# Side-chain changes in a minibinder against a Paracoccaceae thioesterase

The target was a thioesterase from Paracoccaceae.

Target sequence: MDLWRELNNGRTLSIYDMGRLPMARRSGLLAILKRKGWGLTIAGSSVRYRKRIRVFDKIEMRSRALCAEARFMYLEQSMWVKGTCAGHALYRTAVTNADGLVPIENLRAELNPNTPLPPIPEWVAAWITAEDLRPWPPMQDTP

Starting binder: NEEVEEFVEANIPLYPDLSPEEKEVIREVFRIALLRAMREFEANRSGPPDGEVTVRFDLKELIEEVERRRRQ

Modelled complex:
């Protein structure tokens, strides 16, 4: 299998990553991260695969910020091919510094201090609840 | 574009099994794709800064372009 097939068949997550950069730049997030010395990391994700993406497909990636909570920001992205949705992803992201997690309140003070937090959609709230129940470290239960 | 380069380098570790030459192809594919996406977004700028963003990718064209450049 040649290089372009591996990028296309096994690496759709990199396509999602590429779609997020314009949004992060437009919102002013990148400038704040650089000024404050903060990092941005993916803390978790939920991805739906509905249609295979091929190297010959022309992909339209739609991305938007969705909601936030004390420790995480959430964004969603969808991939479209010929007007049909091929996939959808929810990303849980965190802001970090040398000491660990930076509360989202601190980011919002720099970015949108007077804008209220949008409500968390029910499906995201359910996902957050499921993640809270998910054990860490995993697979430590005994019969 | 410093943000683009930082993004590209952050994504290379996701491909540990690729040769150095293959990694260079991927770097250039990502760089070109991101620069085009940023130009397209800026050319069609509308709405609030936190609104939905749409970008378009043609991976075959990008890979072929990078391979063509490397043969020159």
């Amino acid at each position: 299998m040649d290089l372009w097939r591996e990028l296309n068949n096994g690496r759709t997550l990199s396509i999602y990553d590429m779609g997020r950069l314009p949004m992060a730049r437009r919102s002013g997030l990148l400038a704040i991260l650089k000024r404050k010395g903060w990092g941005l990391t993916i803390a978790g994700s939920s991805v739906r695969y509905r249609k295979r993406i091929r190297v010959f497909d022309k992909i339209e990636m739609r991305s938007r910020a969705l909601c936030a909570e004390a420790r995480f920001m959430y964004l969603e992205q969808s991939m479209w091919v010929k007007g049909t949705c091929a996939g959808h992803a929810l990303y849980r992201t965190a802001v970090t510094n040398a000491d660990g997690l930076v509360p989202i309140e601190n980011l919002r003070a720099e970015l949108n201090p007077n804008t209220p937090l949008p409500p968390i959609p029910e499906w995201v709230a359910a996902w957050i609840t499921a993640e809270d129940l998910r054990p860490w470290p995993p697979m430590q239960d005994t019969p | 574009n410093e943000e683009v380069e930082e993004f590209v380098e952050a994504n290379i570790p996701l491909y540990p099994d690729l040769s150095p030459e293959e990694k260079e192809v991927i770097r250039e594919v990502f760089r070109i794709a991101l620069l085009r996406a940023m130009r397209e977004f800026e050319a069609n700028r509308s709405g609030p800064p936190d609104g939905e963003v749409t970008v378009r990718f043609d991976l075959k064209e990008l890979i072929e372009e990078v391979e063509r450049r490397r043969r020159q």

All structures and effects described here were predicted by computation, and none was measured experimentally.

## E6A and R56H

In the starting binder, the first template, Glu6 had no lasting target contact, while Arg56 on the strand formed a salt bridge with target Glu60. Incorporating E6A and R56H was predicted to boost affinity, and this candidate became the template. His56 packed against and hydrogen-bonded to target Glu60, suggesting that the salt bridge was dispensable.

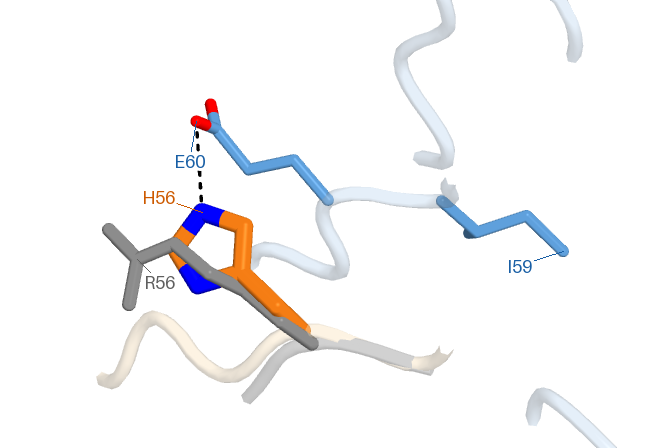
R56H beside target Ile59 and Glu60, with the old side chain gray, the new one orange and target residues blue. Here and below, any dashes link polar atoms that lie close in one sampled model; the discussion ignores those that don't recur across predictions.

## N1D and D17A

Binder Asn1 grazed target Arg25, and binder Asp17 made no persistent contact. With N1D and D17A, predicted binding was essentially unaffected, so the template stayed. Asp1 formed a salt bridge with target Arg25, perhaps worth little at a mobile chain end.

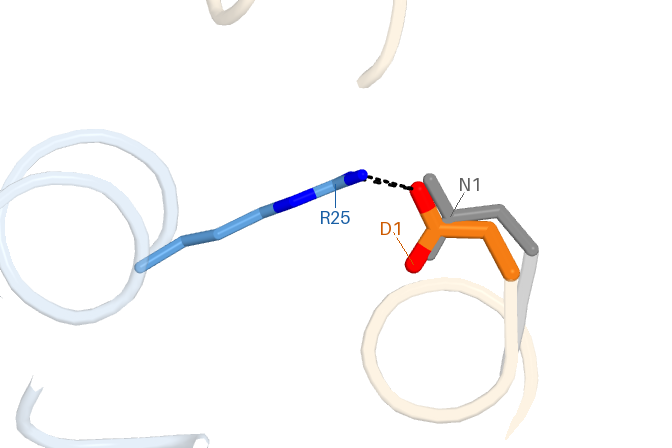
N1D beside target Arg25.

## M38I and L59Y

Met38, in the binder's second helix, lay against target Leu21 and Arg25; Leu59, in the third, met target Ile15. The computed verdict on M38I with L59Y was detrimental, and both were dropped. Tyr59 additionally reached target Leu7 and Met18, but Ile38 lost target Leu21, and hydrogen bonds to target Glu60 and Val55 disappeared. The tyrosine hydroxyl may have suited these nonpolar surroundings poorly.

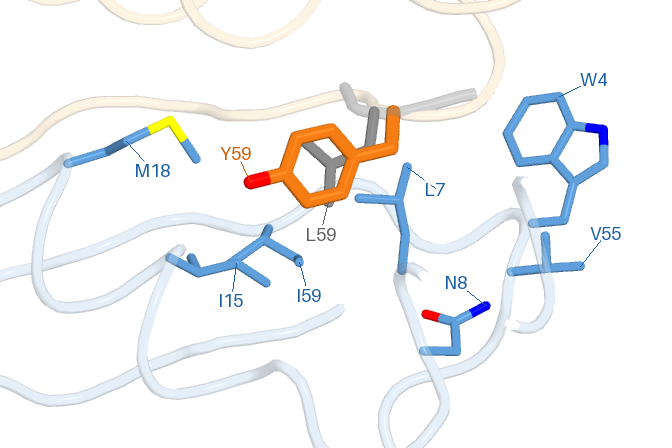
L59Y among target Trp4, Leu7, Ile15, Met18, Val55 and Ile59.

## F41A and L59F

Phe41, in the binder's second helix, rested on target Pro22 and Arg26, while Leu59 touched target Ile15. After F41A and L59F, the binder was predicted to hold the target far more tightly, making this the new template. Phe59 contacted target Ile15, Met18 and Ile59, plausibly filling a hydrophobic site without burying a hydroxyl. Ala41 made little contact, perhaps freeing target Arg26 for its new interactions with binder Glu52 and Val53. Neither change was tested alone.

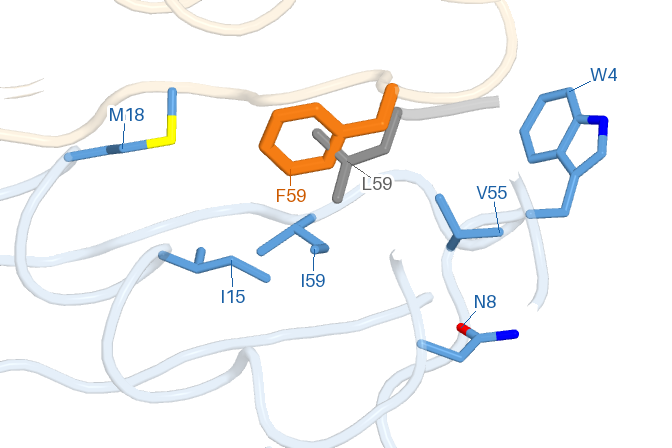
L59F among target Trp4, Ile15, Met18, Val55 and Ile59.

## E42D and S46Q

Binder Glu42 only brushed target Arg26, and loop residue Ser46 had no stable partner. Incorporating E42D and S46Q was not expected to alter affinity, and neither was kept. Both positions remained peripheral, which probably explained their tolerance.

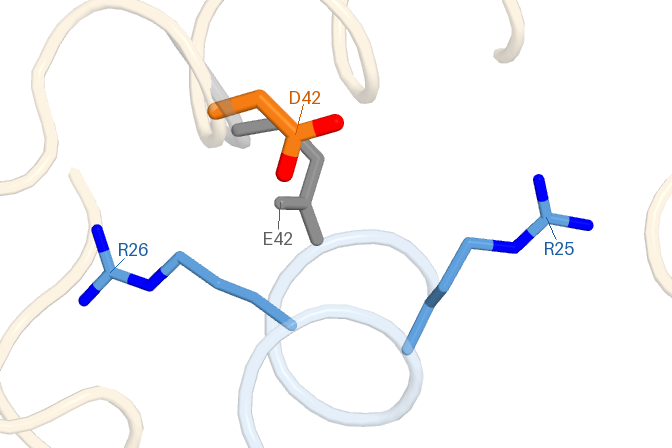
E42D near target Arg25 and Arg26.

## F7L, Y15F and E52A

Phe7, in the binder's first helix, covered target Asp17 and Met18. In the loops, Tyr15 met target Glu6, Leu7 and Arg11, and Glu52 engaged target Arg26 and Arg64. Modelled binding was about the same with F7L, Y15F and E52A, leaving the template in place. Leu7 shifted to target Asp17 and Leu21, Phe15 lay against target Trp4 and Arg11, and Ala52 largely disengaged. Gains and losses may have balanced.

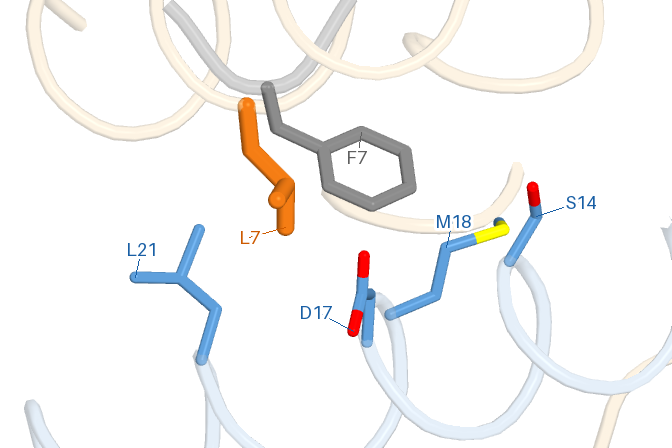
F7L beside target Ser14, Asp17, Met18 and Leu21.

## N1D and E67N

Binder Asn1 and Glu67 made only glancing contact with target Arg25 and Leu3, respectively. The N1D and E67N candidate was computed to be neutral and was set aside. The salt bridge from Asp1 to target Arg25 reappeared and Asn67 lost contact, suggesting that these terminal positions mattered little.

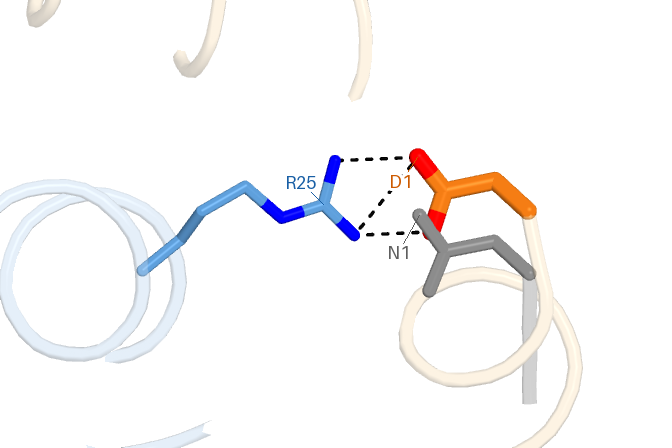
N1D next to target Arg25.

## D58E and I63A

Binder loop residue Asp58 lay against target Lys58, and Ile63, in the third helix, against target Trp4 and Leu7. After D58E and I63A, the predicted grip roughly matched that of the template, which was retained. Glu58 gained a salt bridge to target Lys58, possibly offsetting the packing lost when Ala63 kept only target Trp4.

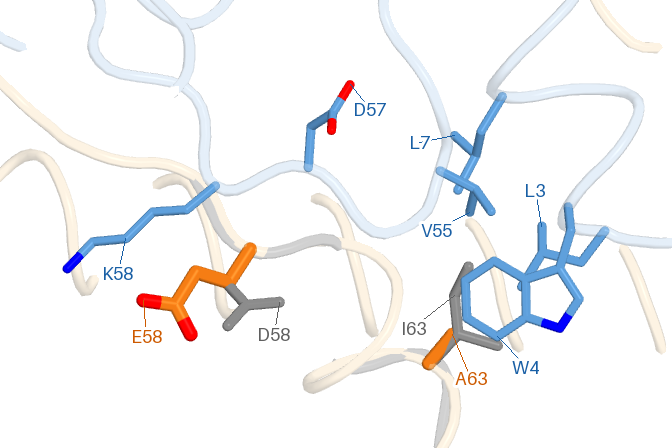
I63A and D58E near target Leu3, Trp4, Leu7 and Lys58.

## E2K and A41F

Binder Glu2 skimmed target Lys34, and Ala41 scarcely reached target Pro22 and Arg26. Incorporating E2K and A41F was predicted to reduce affinity, so both were discarded. Lys2 made no lasting contact. Phe41 regained its packing, but binder Pro49 and Gly51 lost their backbone hydrogen bonds to target Arg26. The ring may have obstructed that loop, although the charge reversal could also have contributed.

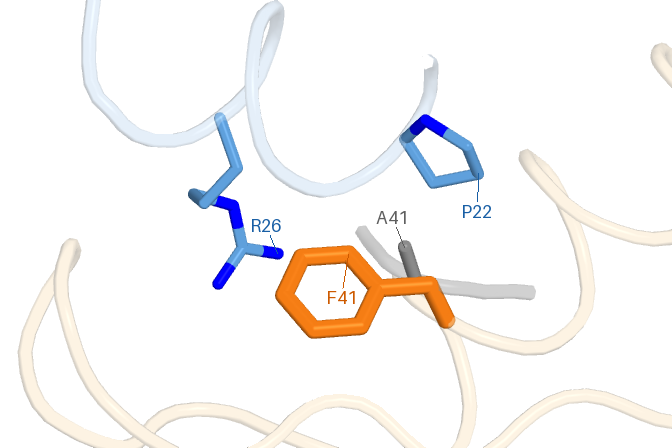
A41F beside target Pro22 and Arg26.

## F7K, E52D and F57D

Binder Phe7 touched target Asp17 and Met18, and Glu52 met target Arg26 and Arg64. On the strand, Phe57 nestled among target Ile15, Met18, Gly19 and Met61, pairing its backbone with target Ile59. Predicted binding suffered severely with F7K, E52D and F57D, and the candidate was rejected. Lys7 formed a salt bridge with target Asp17, but Asp52 and Asp57 nearly lost contact. Replacing the hydrophobic anchor at 57 with a charge was the likeliest cause, since other candidates tolerated changes at 7 and 52.

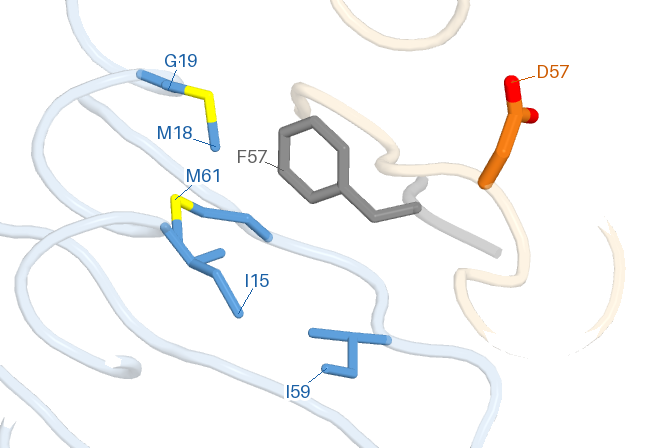
F57D among target Ile15, Met18, Gly19, Ile59 and Met61.

## E2L and V55E

Binder Glu2 lay at the fringe near target Lys34, while strand residue Val55 packed against target Met61 and paired with its backbone. The prediction for E2L with V55E was unfavorable, and the template stood. Leu2 found no partner. Glu55 preserved the backbone pairing but packed on target Pro22 instead, and binder Phe57 lost target Gly19. A carboxylate was probably ill suited to this nonpolar site.

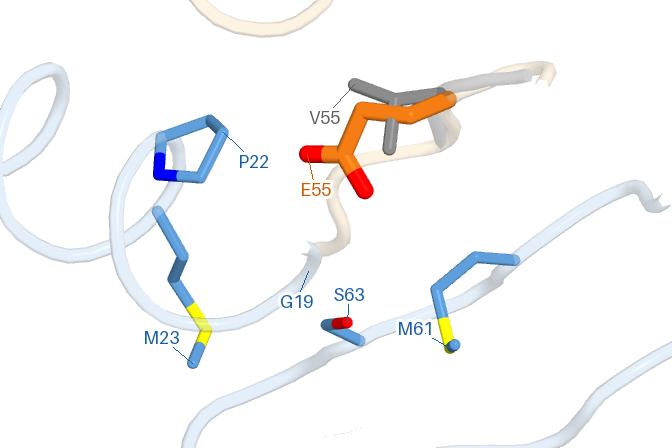
V55E near target Pro22, Met23 and Met61.

## F7H and P49E

Binder Phe7 contacted target Asp17 and Met18, and the backbone of Pro49 hydrogen-bonded to target Arg26. After F7H and P49E, the binder was expected to hold about as tightly as the template, and neither change was adopted. His7 met target Asp17 and Leu21. Glu49 disengaged, but binder Arg45 and Asp50 gained hydrogen bonds to target Arg26, suggesting an adaptable loop.

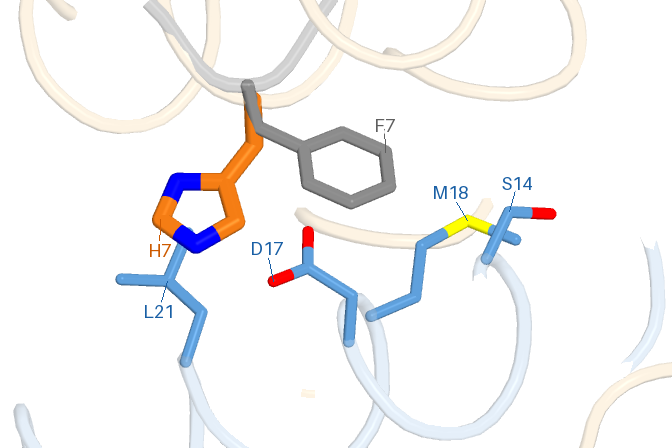
F7H beside target Ser14, Asp17, Met18 and Leu21.

## I26R, F30Y and E52R

In the binder's second helix, Ile26 touched target Leu3 and Leu7, and Phe30 touched target Leu7 and Met18; loop residue Glu52 met target Arg26 and Arg64. Incorporating I26R, F30Y and E52R left computed affinity about level, so the template remained. Arg26 and Tyr30 of the binder now met target Trp4, while Arg52 approached the like-charged target Arg62. The contacts did not explain why this cost so little.

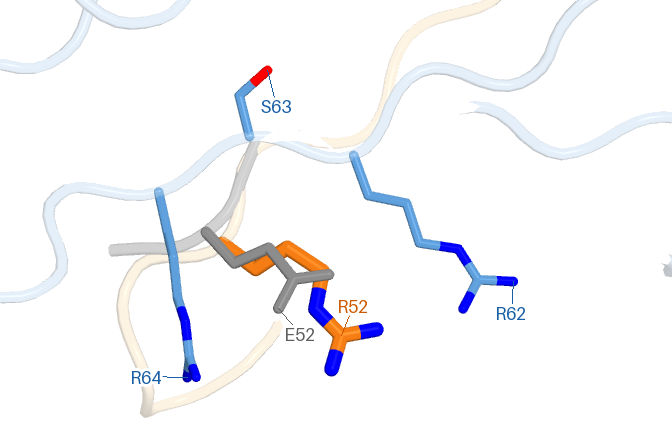
E52R near target Arg62, Ser63 and Arg64.

## Y15F and F57Y

Binder Tyr15 lay against target Glu6, Leu7 and Arg11, and Phe57 against target Ile15, Met18, Gly19 and Met61. Predicted binding hardly moved with Y15F and F57Y, which were not carried forward. Phe15 kept the same partners. Tyr57 retained both target methionines and the strand pairing, and its hydrogen bond to the target Met18 backbone probably helped accommodate the hydroxyl.

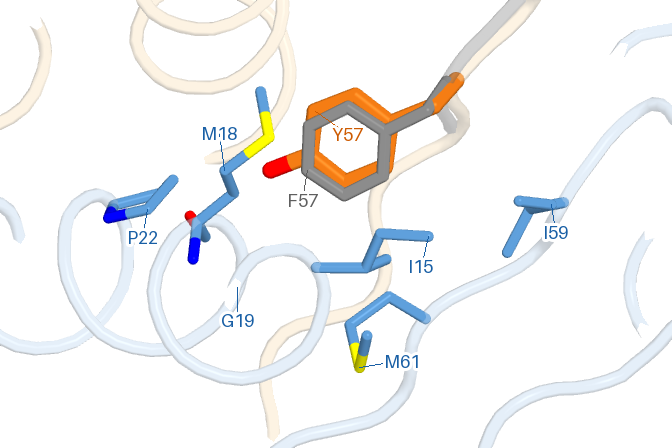
F57Y among target Ile15, Met18, Gly19, Ile59 and Met61.

## E22K and I63V

Glu22, in the binder's second helix, touched target Leu3, and Ile63 touched target Trp4 and Leu7. The E22K and I63V candidate proved inconsequential in the model and was not retained. Lys22 formed a salt bridge with target Asp2, perhaps compensating for the shorter Val63, which reached only target Trp4.

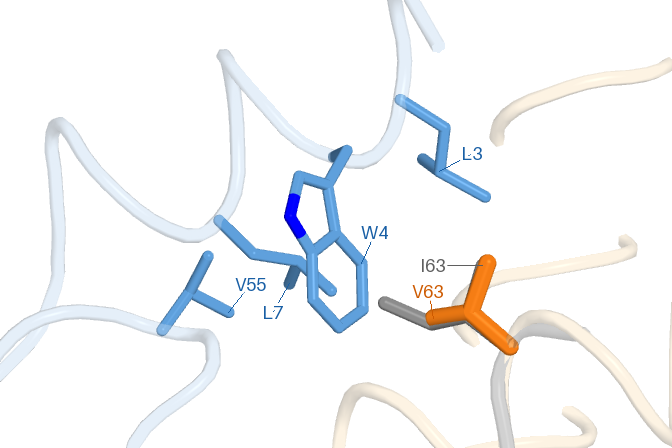
I63V near target Leu3, Trp4, Leu7 and Val55.

## N1D and V53E

Binder Asn1 grazed target Arg25, while strand residue Val53 rested on target Met23 and Arg26 and paired with the backbone of target Ser63. After N1D and V53E, the modelled hold was about unchanged, and the template stayed. Asp1 again paired with target Arg25. Glu53 kept the strand pairing and formed a salt bridge with target Arg26, which probably made its charge tolerable.

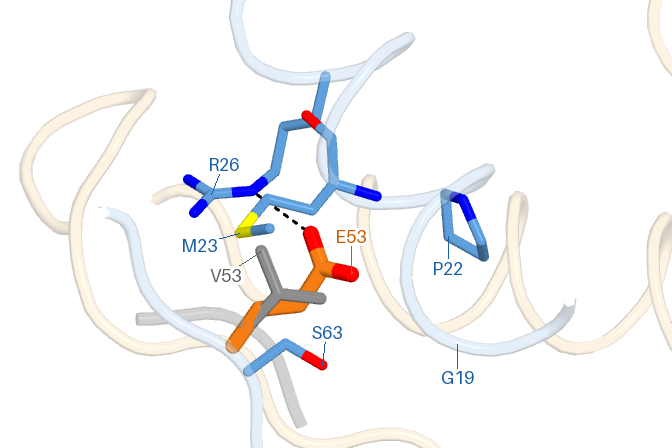
V53E near target Pro22, Met23, Arg26 and Ser63.

## F7L, N11L and I63L

In the binder's first helix, Phe7 met target Asp17 and Met18, and Asn11 hydrogen-bonded to target Ser14. Binder Ile63 touched target Trp4 and Leu7. Incorporating F7L, N11L and I63L was predicted to raise affinity, and the candidate became the template. Leu7 added target Leu21, Leu11 packed on target Ser14 and Met18, and Leu63 extended to target Leu3 and Phe56. Broader hydrophobic coverage was the likely reason, though no single change could be credited.

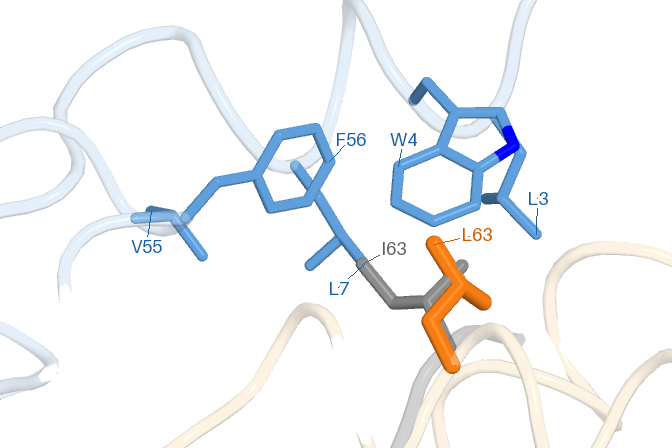
I63L among target Leu3, Trp4, Leu7, Val55 and Phe56.

## M38S and P48D

Binder Met38 spanned target Leu21, Pro22 and Arg25, while loop residue Pro48 brushed target Arg26. Computed binding was little affected by M38S and P48D, and neither was adopted. Asp48 stayed peripheral. Ser38 hydrogen-bonded to target Arg25, which also gained a salt bridge from binder Glu3, so polar contacts may have replaced the lost packing.

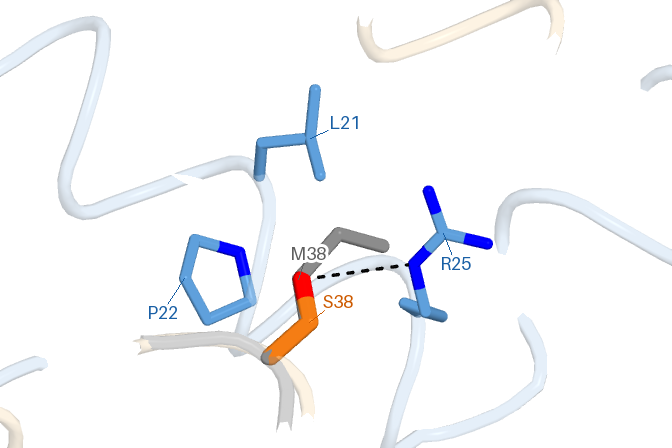
M38S beside target Leu21, Pro22 and Arg25.

## L11Y, H56V and E64L

Binder Leu11 covered target Ser14 and Met18, His56 hydrogen-bonded to target Glu60, and Glu64, in the third helix, touched target Trp4. The predicted effect of L11Y, H56V and E64L was detrimental, and all were dropped. Leu64 still met target Trp4, but Tyr11 lost target Met18, and Val56 left target Glu60 for Lys58. Either loss could have been responsible.

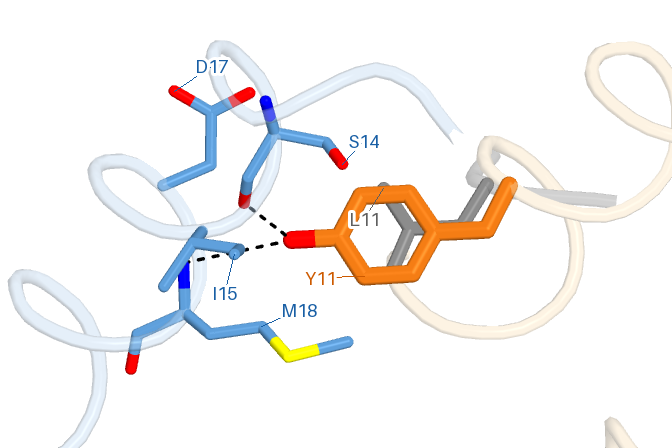
L11Y near target Ser14, Ile15, Asp17 and Met18.

## What the predictions favored

The best design carried E6A, F7L, N11L, F41A, R56H, L59F and I63L. It was predicted to bind far better than the starting binder, with a confidently modelled interface.

Final binder: NEEVEALVEALIPLYPDLSPEEKEVIREVFRIALLRAMREAEANRSGPPDGEVTVHFDFKELLEEVERRRRQ

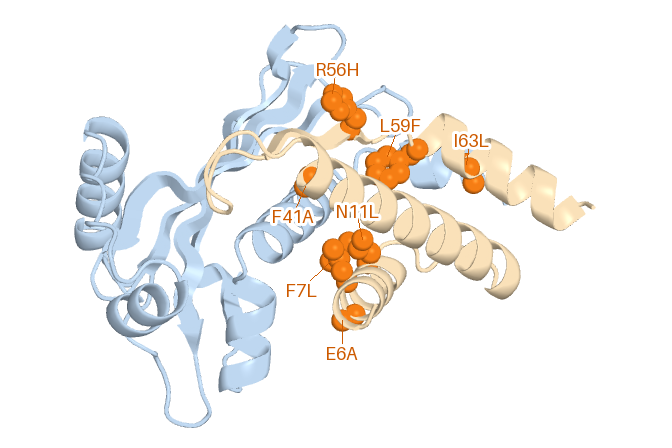
The final complex, with the target pale blue, the binder pale orange and side chains that differ from the start as orange spheres.

The predictions favored hydrophobic coverage of two neighboring target surfaces. Around target Met18, this came from binder Leu7, Leu11, Phe30, Leu34, Phe57 and Phe59, with an aromatic ring at 57 appearing especially important. Around target Leu3, Trp4 and Leu7, it came from binder Tyr15, Leu18, Val25, Ile26 and Leu63.

They also favored a binder strand paired through positions 53, 55 and 57 with target Ser63, Met61 and Ile59, with a nonpolar residue at 55 and a polar partner for target Glu60 at 56. A small residue at binder position 41 appeared to leave room for the following loop to hydrogen-bond to target Arg26.

Candidates with acidic residues at binder positions 55 or 57, tyrosine at 11 or 59, phenylalanine restored at 41, valine at 56 or a replacement for Glu2 were disfavored, although each carried several changes. Added salt bridges at the rim brought no net predicted gain.